# Edits to a nanobody designed against a DNA ligase BRCT domain

The target is the BRCT domain of DNA ligase from Leuconostoc citreum.

Target sequence: DETSFFYGKKIVLTGKLEKGSRTEATKWLQDHGAQVTGSVSAKTDLLIAGEDAGSKLDKANALGVTVWDEQAFIEAQAKEGTDK

Starting nanobody (VHH), numbered sequentially rather than by an antibody scheme: QVQLVESGGGPVEAGGSLRLSCAASGRRVFFYSLAWFRQAPGKEREFLSVLGPGGRTTSIADSVKGRFTMSRDPAKITVYLQMNGLKPEDTAVYYCAATNSLSLRRLRIPSEYTDWGQGTQVTVSS

The two are predicted to dock like this:
Amino acid sequence: DETSFFYGKKIVLTGKLEKGSRTEATKWLQDHGAQVTGSVSAKTDLLIAGEDAGSKLDKANALGVTVWDEQAFIEAQAKEGTDK
Amino acid sequence: QVQLVESGGGPVEAGGSLRLSCAASGRRVFFYSLAWFRQAPGKEREFLSVLGPGGRTTSIADSVKGRFTMSRDPAKITVYLQMNGLKPEDTAVYYCAATNSLSLRRLRIPSEYTDWGQGTQVTVSS
């Protein structure tokens, strides 16, 4: 769906998610047109960081990459469905 | 496209406080970053503060840190700028702006913002 906020975004998932699995989150993001990658770079649009996110969070902060926690991701998923 | 309406400006004495509001609306407005800028006469627009989508990511300019606070009404897409300890040099037109960019470095740059309000005048007398 090209109207999704996530379409065309380069996204890194890291850390432990409490409300779902990283595998499920990755599939959802890919289904919405995102590129889910394993490394944070200057081209990364968004890091979604669960608990114990480690060095990828440090790198995102150093590079100025936007960071969401798991709750922000869940809220954004809900908003994708309502278009409000 | 996002529509932005600022309010709350006006005259205020030095040392006083004002709270500016920006009501945002439009398709997918939740996913926009919303920022405050200001422009004093004869100067370029100055970044003040930004909230990313959902109010999770924030940045504030060093020049107003400790005096200005940006916040969001979780029930509506309305952002606020609480301005305390106002000084005559804070006199400016204050603008609300919106963008769907996620780059924190670029969110300080006025040209990254695709939608702007009409501005609200703040005048701080000595």
């Amino acid at each position: 769906d090209e109207t999704s906020f996530f379409y065309g975004k380069k996204i890194v998932l890291t850390g432990k998610l409490e409300k779902g699995s990283r595998t499920e989150a990755t599939k959802w993001l890919q289904d919405h047109g995102a590129q889910v990658t394993g490394s944070v770079s200057a081209k990364t649009d968004l890091l979604i960081a669960g608990e114990d996110a480690g060095s990828k969070l440090d790198k995102a902060n150093a590079l100025g990459v936007t960071v969401w926690d798991e709750q922000a991701f869940i809220e954004a998923q809900a908003k994708e469905g309502t278009d409000k | 496209q996002v529509q932005l309406v600022e309010s709350g400006g006006g005259p205020v004495e030095a040392g006083g406080s004002l709270r500016l509001s920006c009501a945002a609306s439009g398709r997918r407005v939740f996913f926009y970053s919303l920022a405050w800028f200001r422009q004093a006469p004869g100067k370029e627009r100055e970044f003040l503060s930004v909230l990313g989508p959902g109010g999770r990511t924030t940045s504030i300019a060093d020049s107003v840190k400790g005096r200005f606070t940006m916040s969001r009404d979780p029930a509506k897409i309305t952002v606020y700028l609480q301005m305390n300890g106002l000084k005559p040099e804070d006199t400016a037109v204050y603008y609300c702006a919106a963008t769907n960019s996620l780059s924190l470095r670029r969110l300080r740059i006025p040209s990254e913002y695709t939608d702007w309000g009409q501005g609200t005048q703040v005048t701080v007398s000595s």

All structures and binding effects described here are computed predictions, not measurements.

Trial 1. Consider R105L, in the binder's CDR3, where Arg105 only grazes target Ala42 and Leu63. Relative to the starting design, predicted affinity is neither raised nor lowered, and the edit is not kept. Leu105 makes no lasting contact, which suggests that neither side chain contributes much in this design.

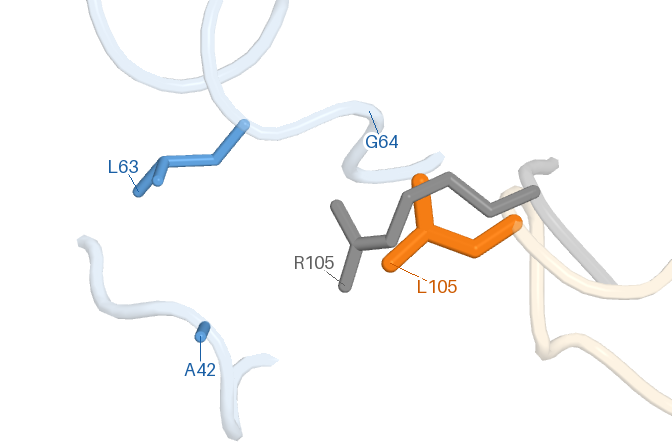
R105L near target Ala42, Leu63 and Gly64, with the old side chain gray, the new one orange and target residues blue. Dashes in these pictures mark polar contacts in a single prediction; a bond that most other predictions lack is treated as absent in the text.

Trial 2. R27G/F31Y/L102E alters CDR1 and CDR3. Binder Arg27 has no stable contact, while Phe31 rests against target Phe5, Ala76, Lys79 and Glu80. Binder Leu102 contacts target Phe5, Lys9, Asp45 and Leu46, and its backbone hydrogen-bonds to Thr66. According to the structural model, the combination decreases binding, and it is dropped. The variant cannot be placed reliably on the target. A charge at the partly nonpolar site of Leu102 may be costly, but the edits cannot be separated.

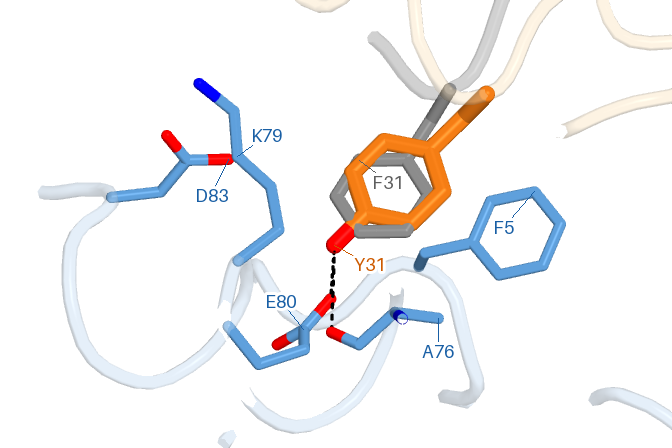
F31Y with target Phe5, Ala76, Lys79, Glu80 and Asp83.

Trial 3. F30N/R105P replaces binder Phe30, which lies against target Lys79, and the lightly engaged Arg105. Predicted binding deteriorates, and neither edit is kept. The binding geometry is uncertain, so new contacts cannot be assigned. Either the loss of aromatic packing or a proline constraining CDR3 could be responsible.

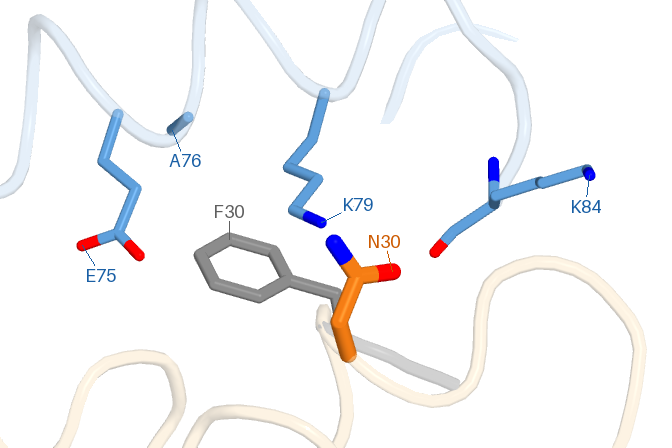
F30N, with the variant laid onto the earlier design's pose, near target Glu75, Ala76, Lys79 and Lys84.

Trial 4. R27S shortens a CDR1 arginine that has no consistent partner on the target. As a variant of the running best, it is predicted to be about as effective a binder and is not adopted. Ser27 is similarly unengaged, so there is probably little to lose or gain.

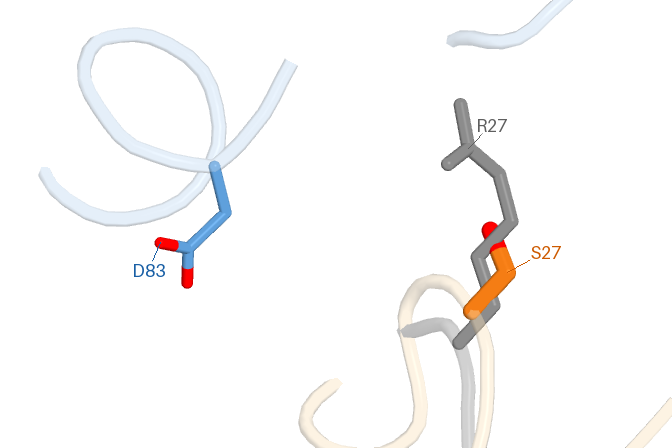
R27S with target Asp83.

Trial 5. L104N replaces a CDR3 leucine that sits against target Gly64. When introduced into this binder, it has no appreciable effect on predicted binding, and Leu104 stays. Asn104 touches and hydrogen-bonds to target Thr66, while binder Arg56 loses its salt bridge to target Glu75. The gains and losses may roughly cancel.

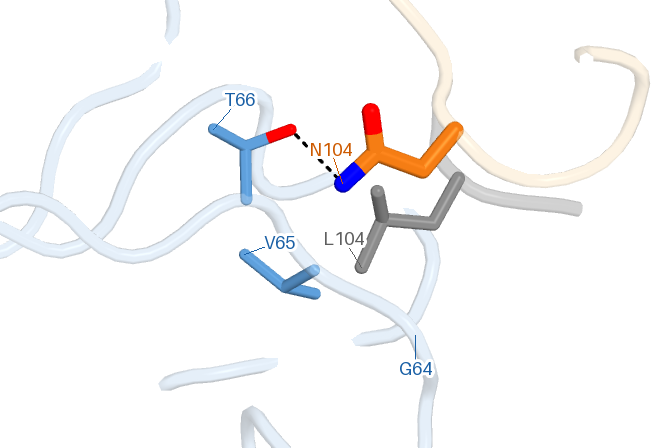
L104N with target Gly64, Val65 and Thr66.

Trial 6. L102I changes the branching of the CDR3 side chain lying among target Phe5, Lys9, Asp45 and Leu46. The variant gains predicted affinity and becomes the running best. Ile102 retains the backbone hydrogen bond to target Thr66 and the packing, except against Asp45. A nonpolar side chain of this size appears to suit the site, although the contacts do not explain the advantage of isoleucine.

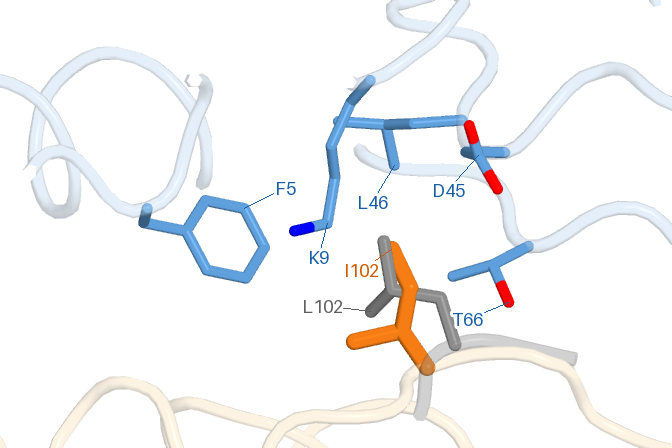
L102I with target Phe5, Lys9, Asp45, Leu46 and Thr66.

Trial 7. Consider G52A/G54I/I102L, which enlarges two CDR2 glycines lacking stable contacts and reverts binder Ile102, a neighbor of target Phe5, Lys9 and Leu46. Relative to the running best, predicted affinity is raised, and all three edits are carried forward. Ala52 meets target Thr66, Ile54 covers target Trp68, Ala72 and Ala76, and Leu102 touches target Asp45 in place of Leu46. The backbone of binder Pro53 gains a hydrogen bond to target Trp68, while binder Arg56 leaves target Ala72 and Glu75, and binder Phe30 leaves Ala76. New nonpolar packing by CDR2 plausibly outweighs these losses, though no single edit can be credited.

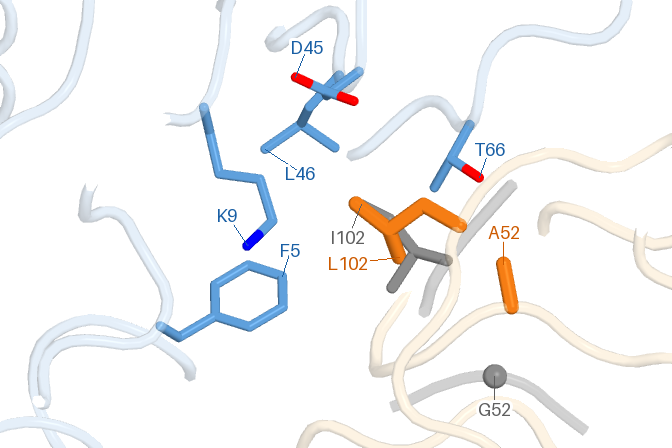
I102L and G52A with target Phe5, Lys9, Asp45, Leu46 and Thr66.

Trial 8. L102Q puts an amide where binder Leu102 contacts target Phe5, Lys9 and Asp45 and bonds through its backbone to Thr66. According to the structural model, it greatly decreases binding, and it is rejected. Gln102 makes only a backbone hydrogen bond to target Lys9. Binder Leu104 moves from target Gly64 to Lys9, and binder Arg105 now touches target Lys43 and forms a salt bridge with Asp45. This rearrangement suggests that a hydrophobic residue at 102 holds CDR3 in register.

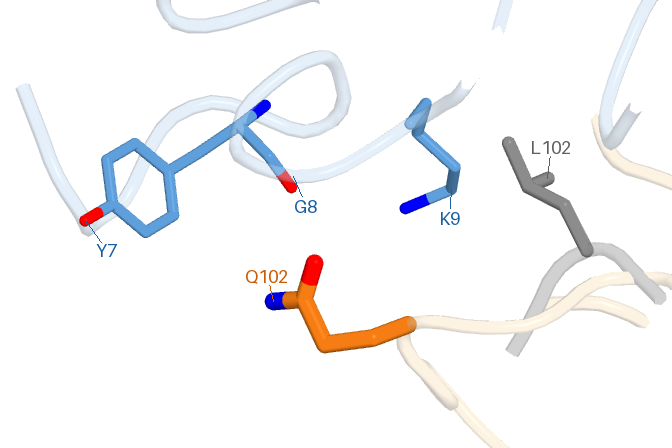
L102Q, with the old binder laid onto the new pose, near target Tyr7, Gly8 and Lys9.

Trial 9. R105F places an aromatic ring where binder Arg105 just brushes target Leu63. Predicted binding holds steady, and the running best is unchanged. Phe105 lies against target Leu63 and Gly64, but this added contact may be too peripheral to matter.

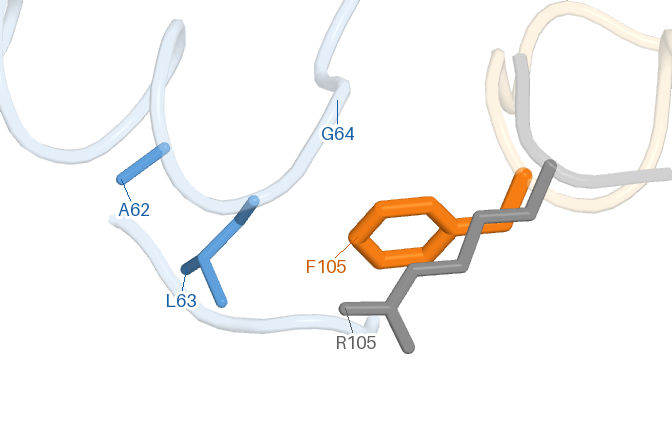
R105F with target Ala62, Leu63 and Gly64.

Trial 10. I54Q replaces the CDR2 isoleucine covering target Trp68, Ala72 and Ala76. As a variant of the running best, it is predicted to be a weaker binder and is discarded. Gln54 still touches target Trp68 and Ala72, and exchanges the Ala76 contact for a hydrogen bond to Glu75. Binder Phe30 reaches target Ala76, and binder Arg28 bonds to the backbone of target Thr3. These gains apparently do not repay placing a polar amide on a nonpolar patch.

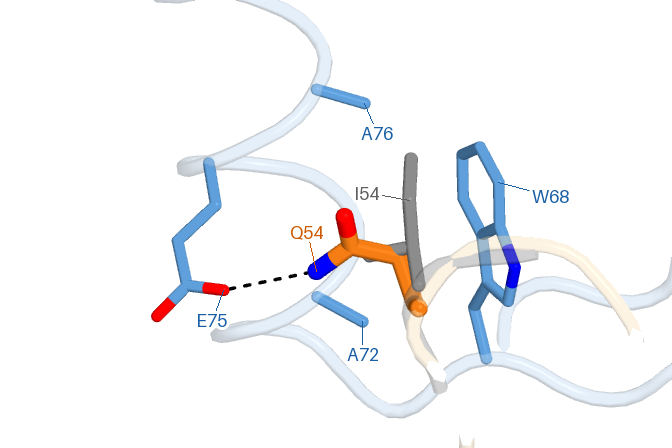
I54Q with target Trp68, Ala72, Glu75 and Ala76.

Trial 11. T57S removes a methyl group from a CDR2 threonine that touches target Thr66 and hydrogen-bonds to the backbone of Val67. When introduced into this binder, it improves predicted binding and joins the running best. Ser57 makes the same interactions, so the contacts leave the gain unexplained.

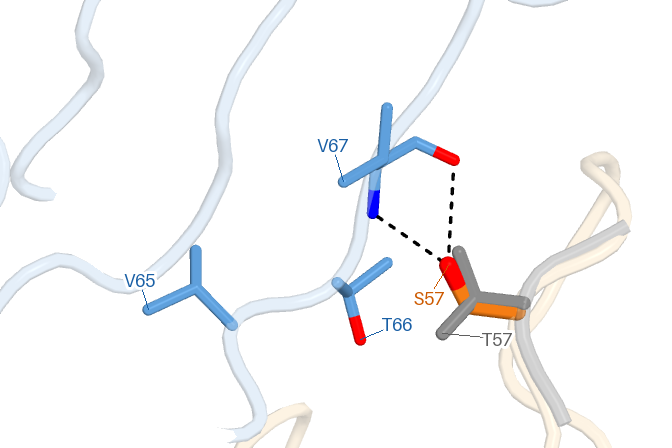
T57S with target Val65, Thr66 and Val67.

Trial 12. R28E/F30H alters CDR1, where Arg28 forms a salt bridge with target Glu80 and a hydrogen bond to the Asp83 backbone, and binder Phe30 leans on target Lys79. The variant roughly keeps its predicted affinity and is not adopted. His30 preserves the Lys79 contact, whereas Glu28 only skims target Thr3, Phe5 and Asp83. The arginine's polar bonds may be worth little, as is common near solvent, or the two edits may offset each other.

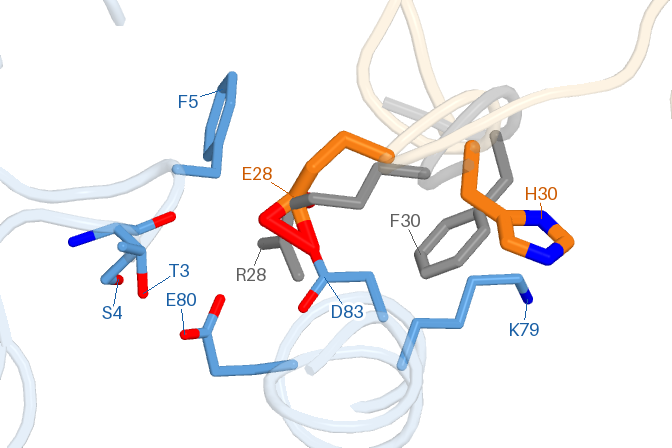
R28E/F30H with target Thr3, Phe5, Lys79, Glu80 and Asp83.

Trial 13. Consider L104V, at a CDR3 leucine that rests on target Gly64 and shares a backbone-to-backbone hydrogen bond with it. Relative to the running best, predicted affinity is sharply lowered, and Leu104 stays. Val104 loses that bond and hardly reaches target Gly64 or Thr66. Binder Ala52 and Ser57 lose their packing against target Thr66, and binder Pro53 its bond to Trp68, although binder Arg28 gains bonds to target Thr3. Since asparagine is tolerated in trial 5, the cause may be valine's shorter reach or its branching next to the backbone.

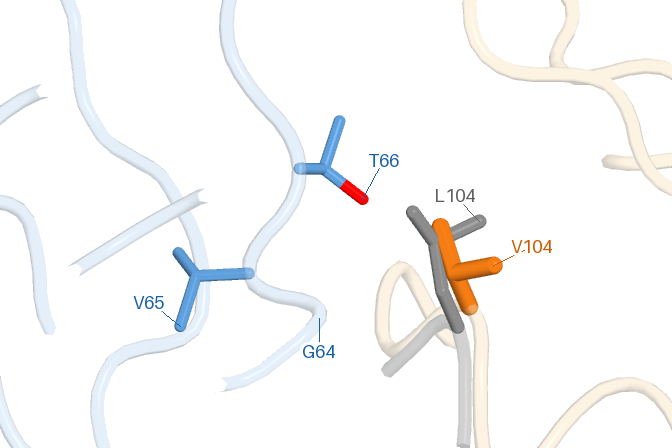
L104V with target Gly64, Val65 and Thr66.

Trial 14. S103N/R105L alters CDR3, where Ser103 grazes target Gly64, and binder Arg105 touches target Leu63 and hydrogen-bonds to the Ala62 backbone. According to the structural model, the pair increases binding, and both edits are kept. Asn103 hydrogen-bonds to the backbone of target Leu63 and Gly64 and rests against Gly64, while Leu105 contacts both residues. Binder Arg27 also gains a bond to the backbone of target Lys84. An amide is well suited to exposed loop backbone, and the neutral result for R105L in trial 1 points toward Asn103, but that comparison involves a different design.

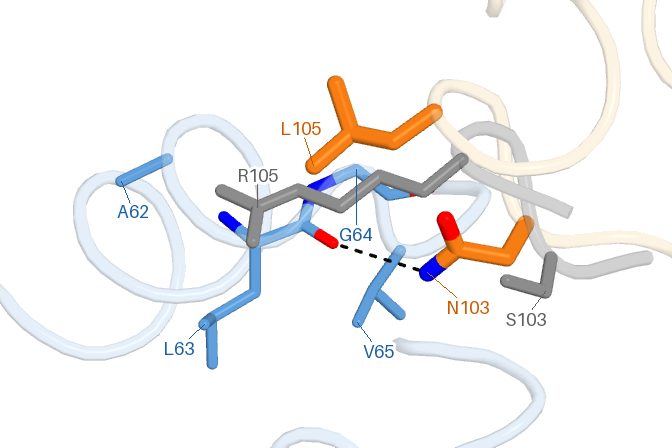
S103N/R105L with target Ala62, Leu63, Gly64 and Val65.

Trial 15. G55F adds a large ring at a CDR2 glycine in marginal contact with target Trp68 and Ala72. Predicted binding deteriorates, and Gly55 is retained. Phe55 finds no stable partner, although binder Arg56 regains its contact with target Ala72 and its salt bridge to Glu75. The contacts do not account for the loss; the loop may need a backbone shape that glycine adopts more easily.

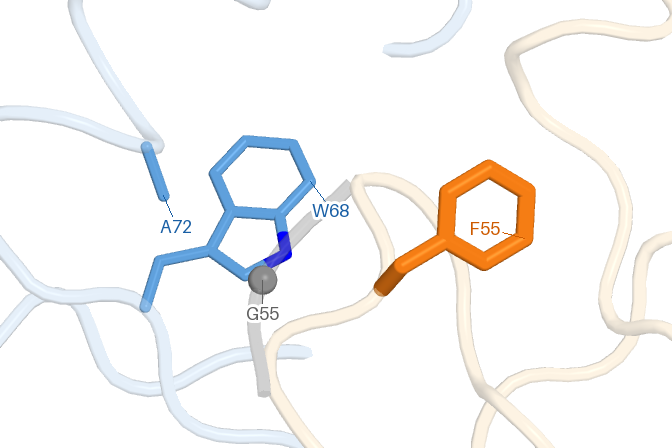
G55F with target Trp68 and Ala72.

Trial 16. R27S is now made in a design where binder Arg27 hydrogen-bonds to the backbone of target Lys84. As a variant of the running best, it is predicted to bind about equally well and is not kept. Ser27 makes no lasting contact, while binder Phe30 and Phe31 pick up target Glu75 and Glu80, respectively. A bond to the probably mobile end of the target chain seems dispensable.

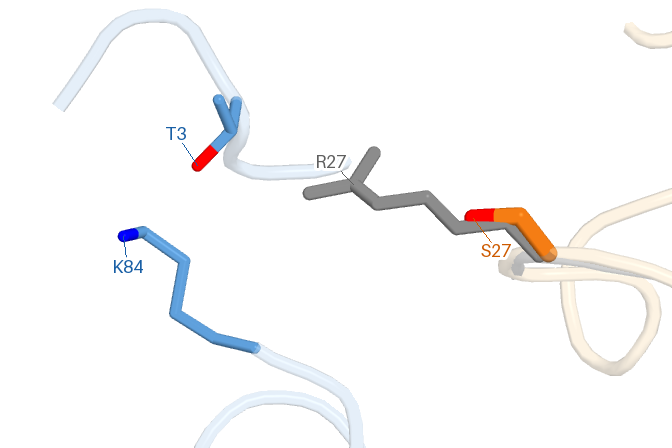
R27S with target Thr3 and Lys84.

Trial 17. F31L/I54V shrinks binder Phe31, which contacts target Phe5 and Lys79, and binder Ile54, which spans target Trp68, Ala72, Glu75 and Ala76. When introduced into this binder, the pair severely impairs predicted binding and is rejected. Leu31 touches target Phe5, Trp68 and Ala76 but not Lys79. Val54 keeps target Trp68 and Ala72, adding a backbone bond to Trp68, but gives up Glu75 and Ala76. Binder Asn103 also loses its hold on target Gly64. The smaller side chains may fill the interface less well, though their separate effects are unknown.

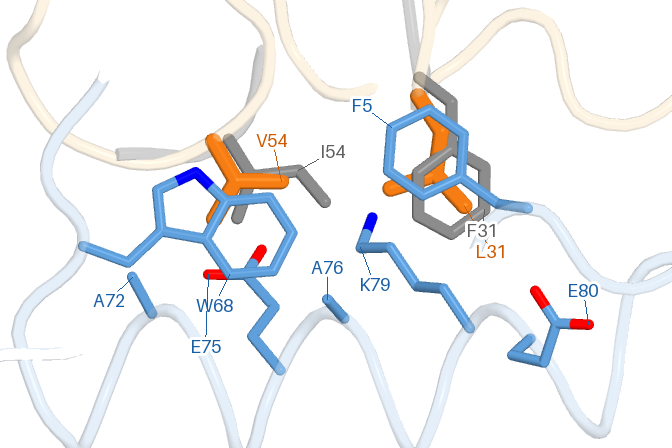
F31L/I54V with target Phe5, Trp68, Ala72, Glu75, Ala76 and Lys79.

Trial 18. I54W enlarges the CDR2 residue lying across target Trp68, Ala72, Glu75 and Ala76. The variant loses predicted affinity, and Ile54 stays. Trp54 trades target Ala72 for Lys79, while binder Phe31 reaches target Glu80 and binder Arg56 meets target Asp69 and Ala72. Taken with I54Q, this suggests that the patch selects for shape as well as nonpolar character.

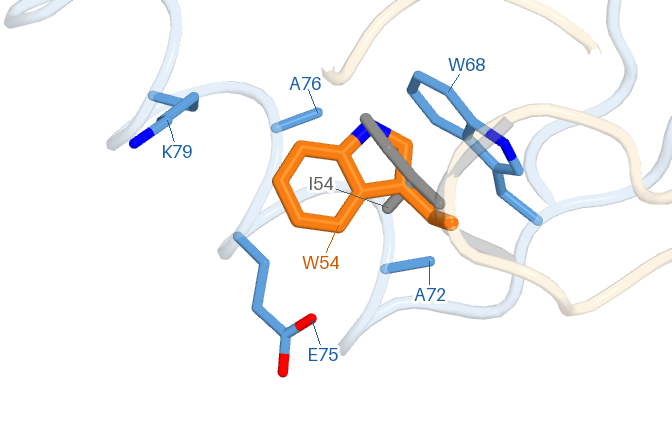
I54W with target Trp68, Ala72, Glu75, Ala76 and Lys79.

The overall best is the design from trial 14. It carries G52A/G54I/T57S/S103N/R105L, has a confidently modelled interface, and is predicted to bind far better than the starting design.

Final sequence: QVQLVESGGGPVEAGGSLRLSCAASGRRVFFYSLAWFRQAPGKEREFLSVLAPIGRSTSIADSVKGRFTMSRDPAKITVYLQMNGLKPEDTAVYYCAATNSLNLLRLRIPSEYTDWGQGTQVTVSS

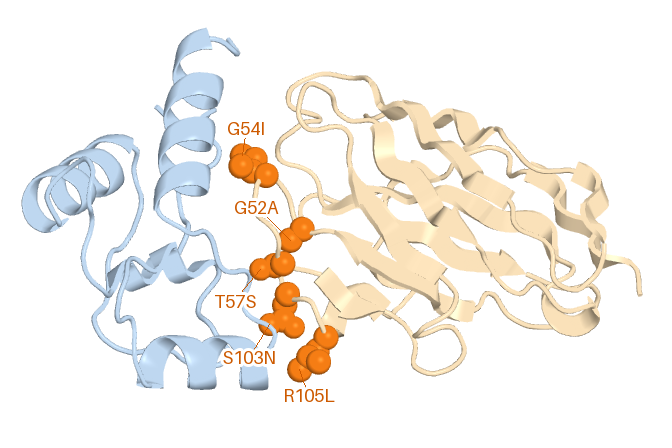
The final complex, with the target pale blue, the binder pale orange and side chains that differ from the start as orange spheres.

The predictions favor a binder with closely fitted hydrophobic anchors. Binder position 102 calls for leucine or isoleucine against target Phe5 and Lys9, with its backbone bonded to Thr66. Position 54 does best with isoleucine over target Trp68 and the helix face bearing Ala72 and Ala76. Binder Leu104 holds the target loop at Gly64, and binder Phe31, against target Phe5 and Lys79, is worth retaining, although it is never varied alone.

Around these anchors, the favored design has small Ala52 and Ser57 beside target Thr66, glycine at 55, and Asn103 with Leu105 along target Leu63 and Gly64. Binder positions 27 and 105 tolerate the single edits tried, and 28 and 30 tolerate a joint change. The predictions argue against glutamine at 54 or 102, bulky aromatics at 54 or 55, valine at 104, and shrinking 31 and 54 together. An added salt bridge or hydrogen bond does not by itself signal better predicted binding, particularly when it comes at the expense of an anchor.